# Side-chain substitutions in a minibinder against L-rhamnose mutarotase

The target is a bacterial L-rhamnose mutarotase, and the starting design is a helical minibinder of 66 residues.

Target sequence: MKSMSPVGSVLKLRPNCYEEYKRRHDGLWPELADLMRENGINMVIYRFEDFIFCYGTAPSDEMWERVNRHSISQRWNEYMKDVLETDKEGKLIVHRLNQAFCFGDFP

Starting design: VNYRELSREQKREFLSLAMAELAQRGGDSSDPENREIRARINHLQYLLIEAGDEEADRAVRAFFAQ

Structure prediction before any mutation:
Amino acid sequence: MKSMSPVGSVLKLRPNCYEEYKRRHDGLWPELADLMRENGINMVIYRFEDFIFCYGTAPSDEMWERVNRHSISQRWNEYMKDVLETDKEGKLIVHRLNQAFCFGDFP
Amino acid sequence: VNYRELSREQKREFLSLAMAELAQRGGDSSDPENREIRARINHLQYLLIEAGDEEADRAVRAFFAQ
């Protein structure tokens, strides 16, 4: 019990893209939502300026890997590339965060 | 409805209908039914972008900007 796997990350929006970013999440694809639900994913996302901060949990690292590997997740990432910064290879730039503090029932 | 199997013209038609439906409902994003309509719009936008339909992409962005 209590083998939740937390992930904290930050991404950067392309200029003037927050409203489109939020709009896409306000209509999350049902297939992606189902994949996340089936694998026990919880996720919250906050914005500050052009930065997007994400905190999520899964029951295990294996559940994260299943979701991340799935073709629907890869298509979602392709869809989001025109609103989020990408590296030279065209991959989304994702900065993993160290957890500095946790209080309560969060892992 | 499997949107991937629709023609480009059919995708555009479904997109227009979904946007009109959302507009008639007022569009509040906290409403689960509105979130479902938004999901349909977003999925169709993705498929039309994938097909190179820049006009459809601009229409979706313009719809939500107002």
């Amino acid at each position: 019990m209590k083998s939740m796997s937390p992930v904290g990350s930050v991404l950067k929006l392309r200029p003037n893209c927050y409203e489109e970013y939020k709009r896409r999440h306000d209509g999350l694809w049902p297939e992606l939502a189902d994949l996340m639900r089936e694998n026990g994913i919880n996720m919250v996302i906050y914005r500050f300026e052009d930065f997007i901060f994400c905190y999520g949990t899964a029951p295990s690292d294996e559940m994260w890997e299943r979701v991340n590997r799935h073709s629907i997740s890869q298509r979602w990432n392709e869809y989001m590339k025109d609103v989020l910064e990408t590296d030279k290879e065209g991959k989304l730039i994702v900065h993993r965060l160290n957890q500095a503090f946790c209080f309560g029932d969060f892992p | 409805v499997n949107y991937r199997e629709l023609s480009r013209e059919q995708k555009r038609e479904f997109l227009s209908l979904a946007m009109a439906e959302l507009a008639q409902r007022g569009g509040d994003s906290s409403d689960p039914e509105n979130r479902e309509i938004r999901a349909r719009i977003n999925h169709l936008q993705y498929l039309l972008i994938e097909a190179g339909d820049e006009e459809a992409d601009r229409a979706v962005r313009a719809f939500f900007a107002q």

The binder's second helix supplies most of the interface. Its Arg35 and Arg38 meet target Asp26, Ala39 lies against target Gly27 and Pro30, and Asn42 hydrogen-bonds to target Arg23 and the nearby backbone. Further along, binder Gln45 hydrogen-bonds to target Glu20, Arg23 and Tyr79, while binder His43 and Tyr46 rest on target Trp29. From the third helix, Phe64 reaches target Arg23.

All structures and outcomes here are computational predictions, not laboratory measurements. Each step alters the running best, initially the starting design, and is judged against it.

## Step 1: Arg35Asn, Asn42Glu and Phe64Met

Asparagine in place of Arg35, glutamate in place of Asn42 and methionine in place of Phe64 are together predicted to weaken binding greatly. No reliable pose emerges. The set removes a salt bridge to target Asp26, an amide that donates hydrogen bonds to the target backbone, and a ring against target Arg23. Their separate costs cannot be distinguished.

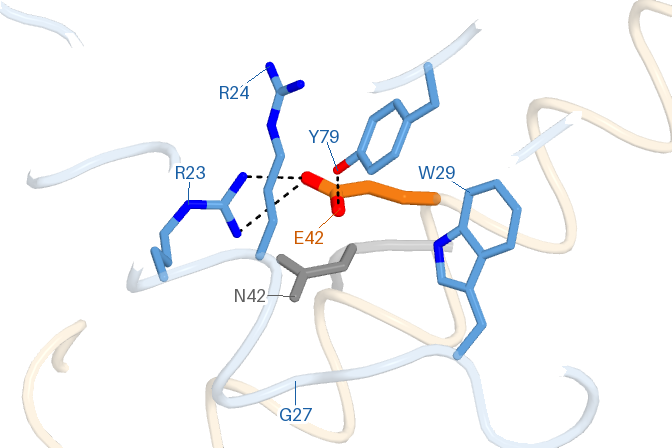
Glutamate in place of Asn42 near target Arg23, Arg24 and Gly27, with the old side chain gray, the new one orange and target residues blue. Here and below, any dashes link polar atoms that lie close in one sampled model; the text goes by what most predictions agree on, which may be fewer bonds.

## Step 2: Ala39Ser

Serine in place of Ala39 is expected to hurt, and the binder's placement becomes uncertain. The alanine methyl sits against target Gly27 and Pro30, where an added hydroxyl may find too little room or no partner.

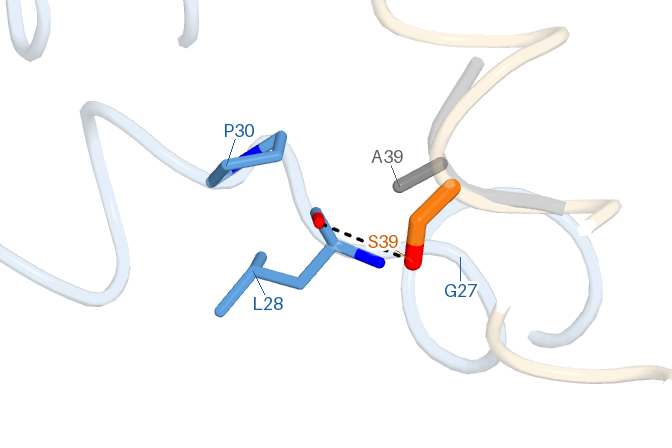
Serine in place of Ala39, with target Gly27, Leu28 and Pro30.

## Step 3: Arg35Gln

Glutamine in place of Arg35 is computed to be unfavorable, with no dependable docking. Arginine lies against target Asp26 and pairs with its charge, so the shorter, neutral amide probably gives up both reach and attraction.

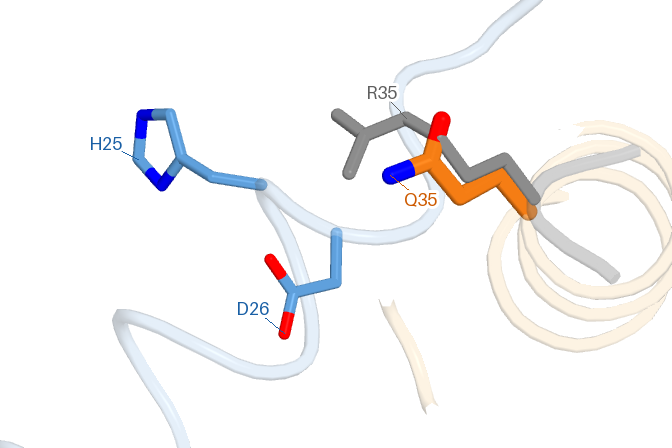
Glutamine in place of Arg35, with target His25 and Asp26.

## Step 4: Arg4Leu

With leucine in place of Arg4, affinity is expected to fall and the pose is unresolved. This loop arginine sits near target Arg75, so removing its charge might have relieved repulsion. The starting contacts do not explain the loss.

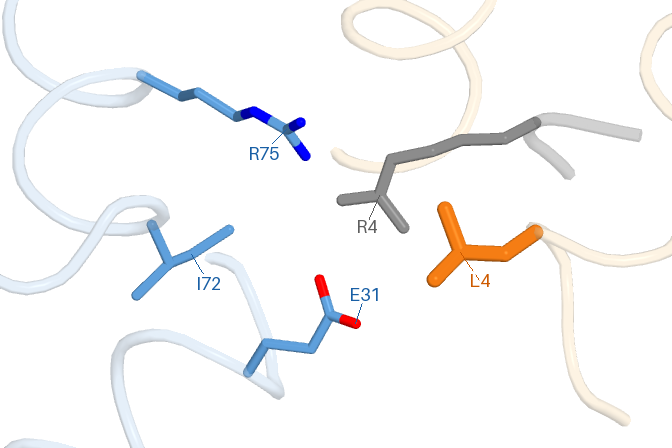
Leucine in place of Arg4, with target Glu31, Ile72 and Arg75.

## Step 5: Phe64Met

Methionine in place of Phe64, now alone, is predicted to weaken binding sharply. The complex cannot be modelled with confidence. A flat ring can lie along the side chain of target Arg23, an arrangement that flexible methionine may reproduce poorly.

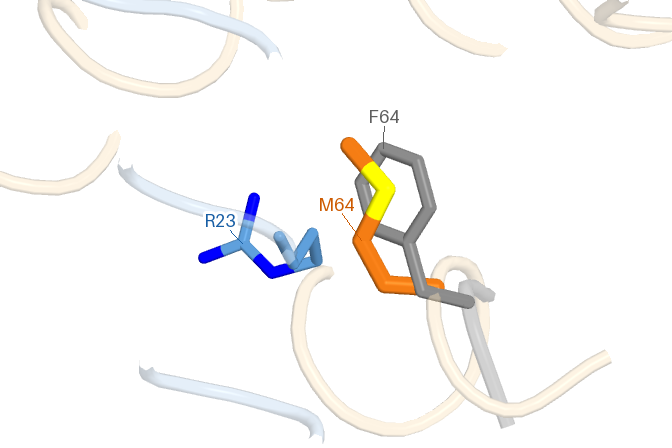
Methionine in place of Phe64 near target Arg23, with the variant laid onto the earlier design's pose.

## Step 6: Tyr46Asn

Asparagine in place of Tyr46 is expected to hurt badly, leaving no trustworthy pose. Tyrosine spans target Trp29, Arg75 and Tyr79, and a small polar amide presumably cannot cover this largely aromatic patch.

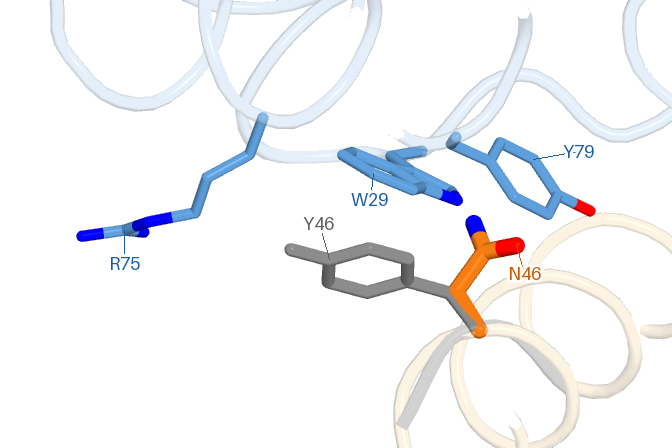
Asparagine in place of Tyr46 near target Trp29, Arg75 and Tyr79, overlaid on the earlier design's pose.

## Step 7: Phe64Leu

Leucine in place of Phe64 is computed to be strongly unfavorable, and the binder finds no settled position. Like methionine, leucine is hydrophobic but has no ring, which suggests that hydrophobicity alone is insufficient beside target Arg23.

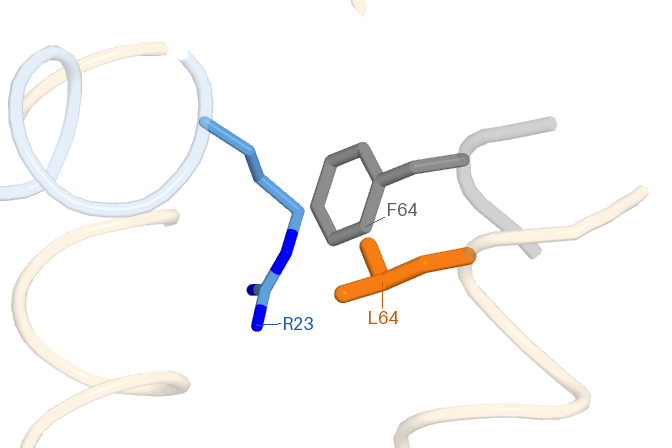
Leucine in place of Phe64, with target Arg23.

## Step 8: Ala39Arg

Arginine in place of Ala39 is expected to reduce affinity greatly. No convincing complex forms in the prediction. The binder helix passes close to target Gly27 and Pro30 here, probably too close for a long, charged side chain.

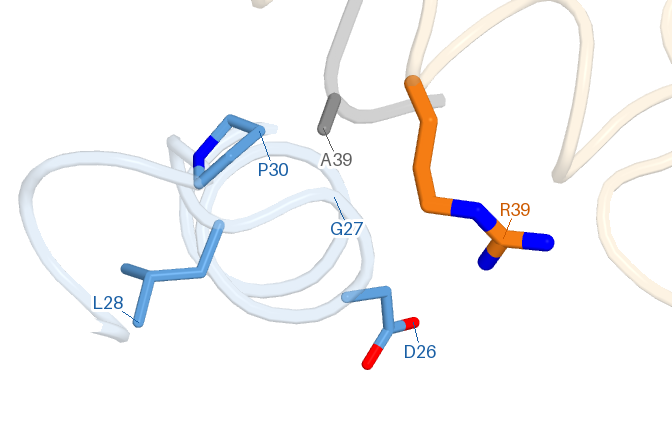
Arginine in place of Ala39, with target Asp26, Gly27, Leu28 and Pro30.

## Step 9: Phe64Val

For valine in place of Phe64, the prediction is weaker binding and an uncertain pose. Valine also lacks a flat face for target Arg23, although the contacts do not explain why it costs less than methionine or leucine.

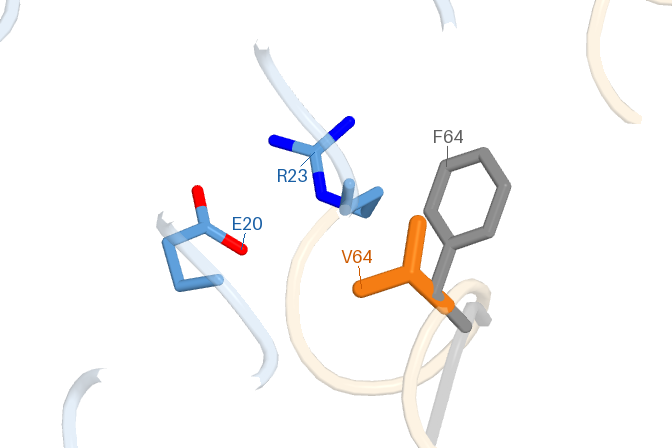
Valine in place of Phe64 near target Glu20 and Arg23, overlaid on the earlier design's pose.

## Step 10: Ser29Glu

Glutamate in place of Ser29 is computed to be unfavorable, and the docking is unreliable. This binder loop residue touches target Asp26, so the new carboxylate plausibly meets repulsion from a like charge.

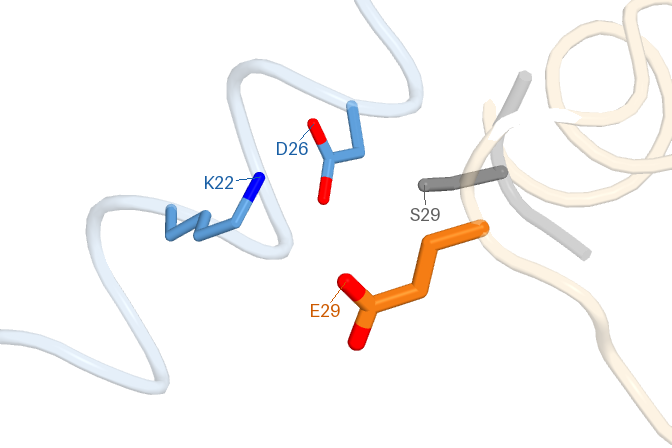
Glutamate in place of Ser29, with target Lys22 and Asp26.

## Step 11: Arg35Val, Arg61Phe and Phe64Leu

Valine in place of Arg35, phenylalanine in place of Arg61 and leucine in place of Phe64 are expected to hurt severely. No credible pose remains. The original arginines form salt bridges with target Asp26 and Asp82, respectively, which nonpolar replacements cannot. Leucine is already very costly alone, so the other substitutions' share is unknown.

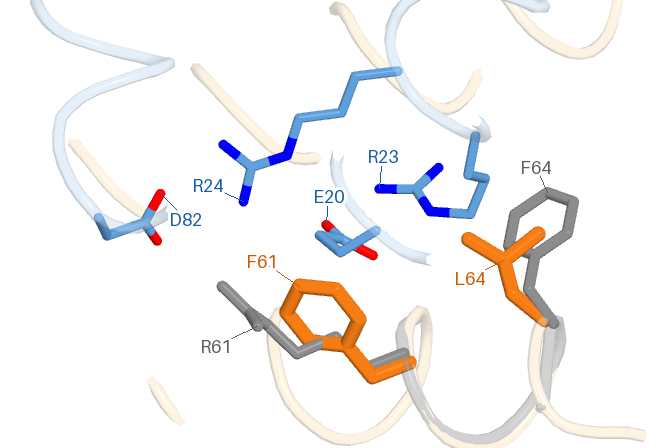
Phenylalanine in place of Arg61 and leucine in place of Phe64 near target Glu20, Arg23, Arg24 and Asp82, overlaid on the earlier design's pose.

## Step 12: Ser29Ala

Alanine in place of Ser29 leaves predicted binding essentially unchanged. It touches target Asp26 as serine does, suggesting that the hydroxyl is dispensable. The substitution is not retained at this step.

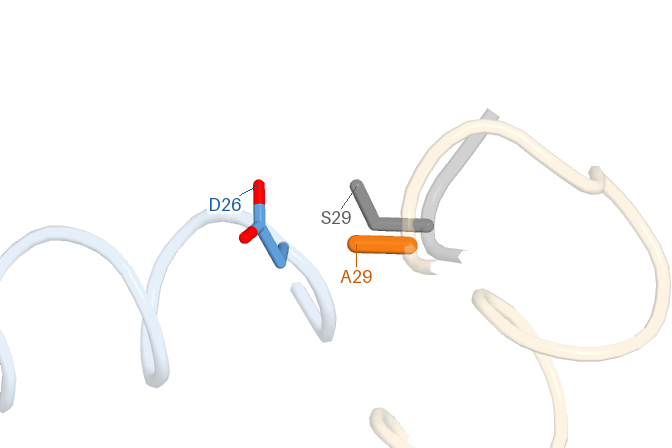
Alanine in place of Ser29, with target Asp26.

## Step 13: Ser29Arg, Arg35Glu and Arg61Tyr

Combining arginine in place of Ser29, glutamate in place of Arg35 and tyrosine in place of Arg61 is predicted to weaken binding greatly, with no well-defined pose. Added bulk and a reversed charge beside target Asp26 could each contribute, as could losing the salt bridge to target Asp82.

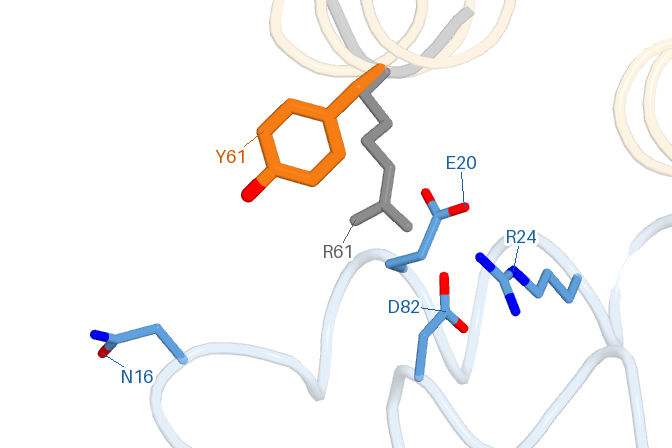
Tyrosine in place of Arg61 near target Glu20, Arg24 and Asp82, overlaid on the earlier design's pose.

## Step 14: His43Gln

Glutamine in place of His43 is expected to enhance affinity, and this design becomes the running best. Glutamine keeps the contact with target Trp29, while binder Arg35 stops lying closely against target Asp26. The flexible amide may fit the tryptophan better, but no new contact accounts for the gain.

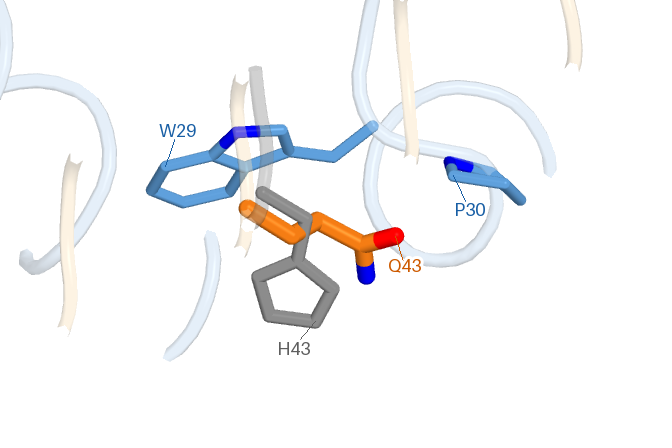
Glutamine in place of His43, with target Trp29 and Pro30.

## Step 15: Ser29Ala with Gln43 present

Alanine in place of Ser29 is now computed to be favorable and is carried forward with Gln43. The contact with target Asp26 persists without explaining the improvement. The contrast with step 12 suggests that this substitution's value depends on the rest of the binder.

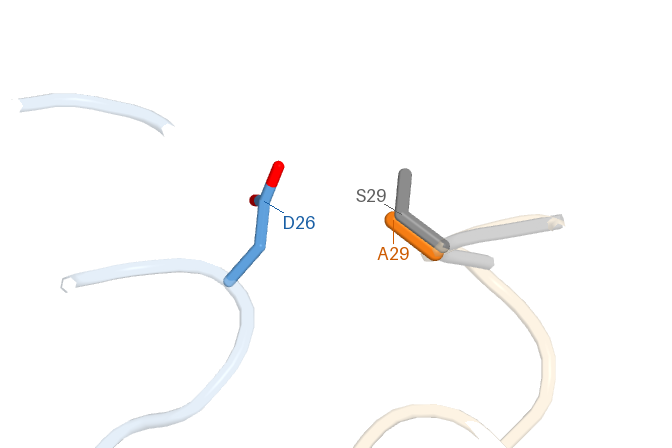
Alanine in place of Ser29, with target Asp26.

## Step 16: Ala39Val

Valine in place of Ala39 is expected to reduce affinity sharply and is discarded. It still meets target Gly27 and Pro30, but binder Ala29 and Arg38 both lose contact with target Asp26. The branched side chain may wedge the surfaces apart, consistent with the results for serine and arginine.

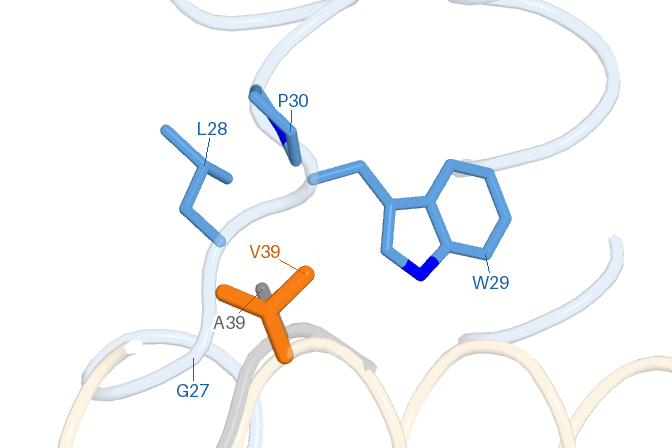
Valine in place of Ala39, with target Gly27, Leu28, Trp29 and Pro30.

## Step 17: Ala39Gly, Arg40Lys and Phe64Tyr

Glycine in place of Ala39, lysine in place of Arg40 and tyrosine in place of Phe64 are together predicted to strengthen binding, and all are kept. Glycine only grazes target Gly27 through Pro30. Lysine brushes target Pro30, whereas arginine had no persistent contact, and tyrosine preserves a ring against target Arg23.

Elsewhere, binder Arg4 gains a salt bridge with target Glu31, and binder Gln43 hydrogen-bonds to that residue's backbone. Binder Asn42 trades a backbone hydrogen bond at target Arg24 for one at Arg23, while binder Gln45 loses its bonds to target Glu20 and Tyr79. Removing the methyl may let the helix settle differently, but no substitution can be credited individually.

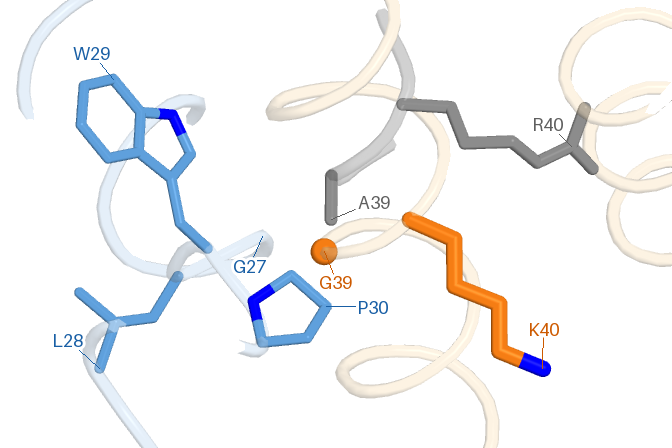
Glycine in place of Ala39 and lysine in place of Arg40, with target Gly27, Leu28, Trp29 and Pro30.

## The resulting design

The best design overall carries Ala29, Gly39, Lys40, Gln43 and Tyr64. Its interface is modelled with confidence, and it is predicted to bind far more strongly than the starting design.

Final sequence: VNYRELSREQKREFLSLAMAELAQRGGDASDPENREIRGKINQLQYLLIEAGDEEADRAVRAFYAQ

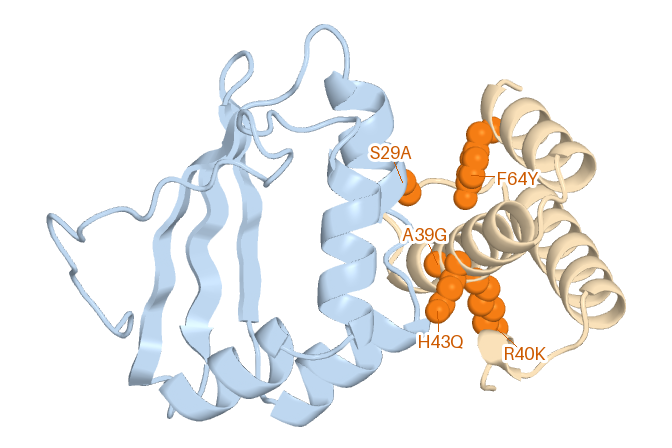
The whole final complex, with the target pale blue, the binder pale orange and side chains that differ from the start as orange spheres.

## What the target wants from a binder

The predictions favor aromatic rings at binder position 46, against target Trp29 and Tyr79, and at position 64, against target Arg23. Between these patches, binder Asn42 supplies hydrogen bonds to target Arg23 and Gly27, though it was never varied alone. Glutamine is preferred to histidine at binder position 43, beside target Trp29 and Pro30, and position 39 suits only the smallest residues tried, alanine or glycine.

Around target Asp26, the predictions favor a small neutral residue at binder position 29 and arginine at 35, even though the final pose keeps that arginine's contact without its salt bridge. In the same pose, binder Arg4 pairs with target Glu31 and binder Glu50 with target Arg75. The changes to avoid are added bulk at binder position 39, negative charge beside target Asp26, removal of binder Arg4 or Arg35, and loss of either aromatic ring.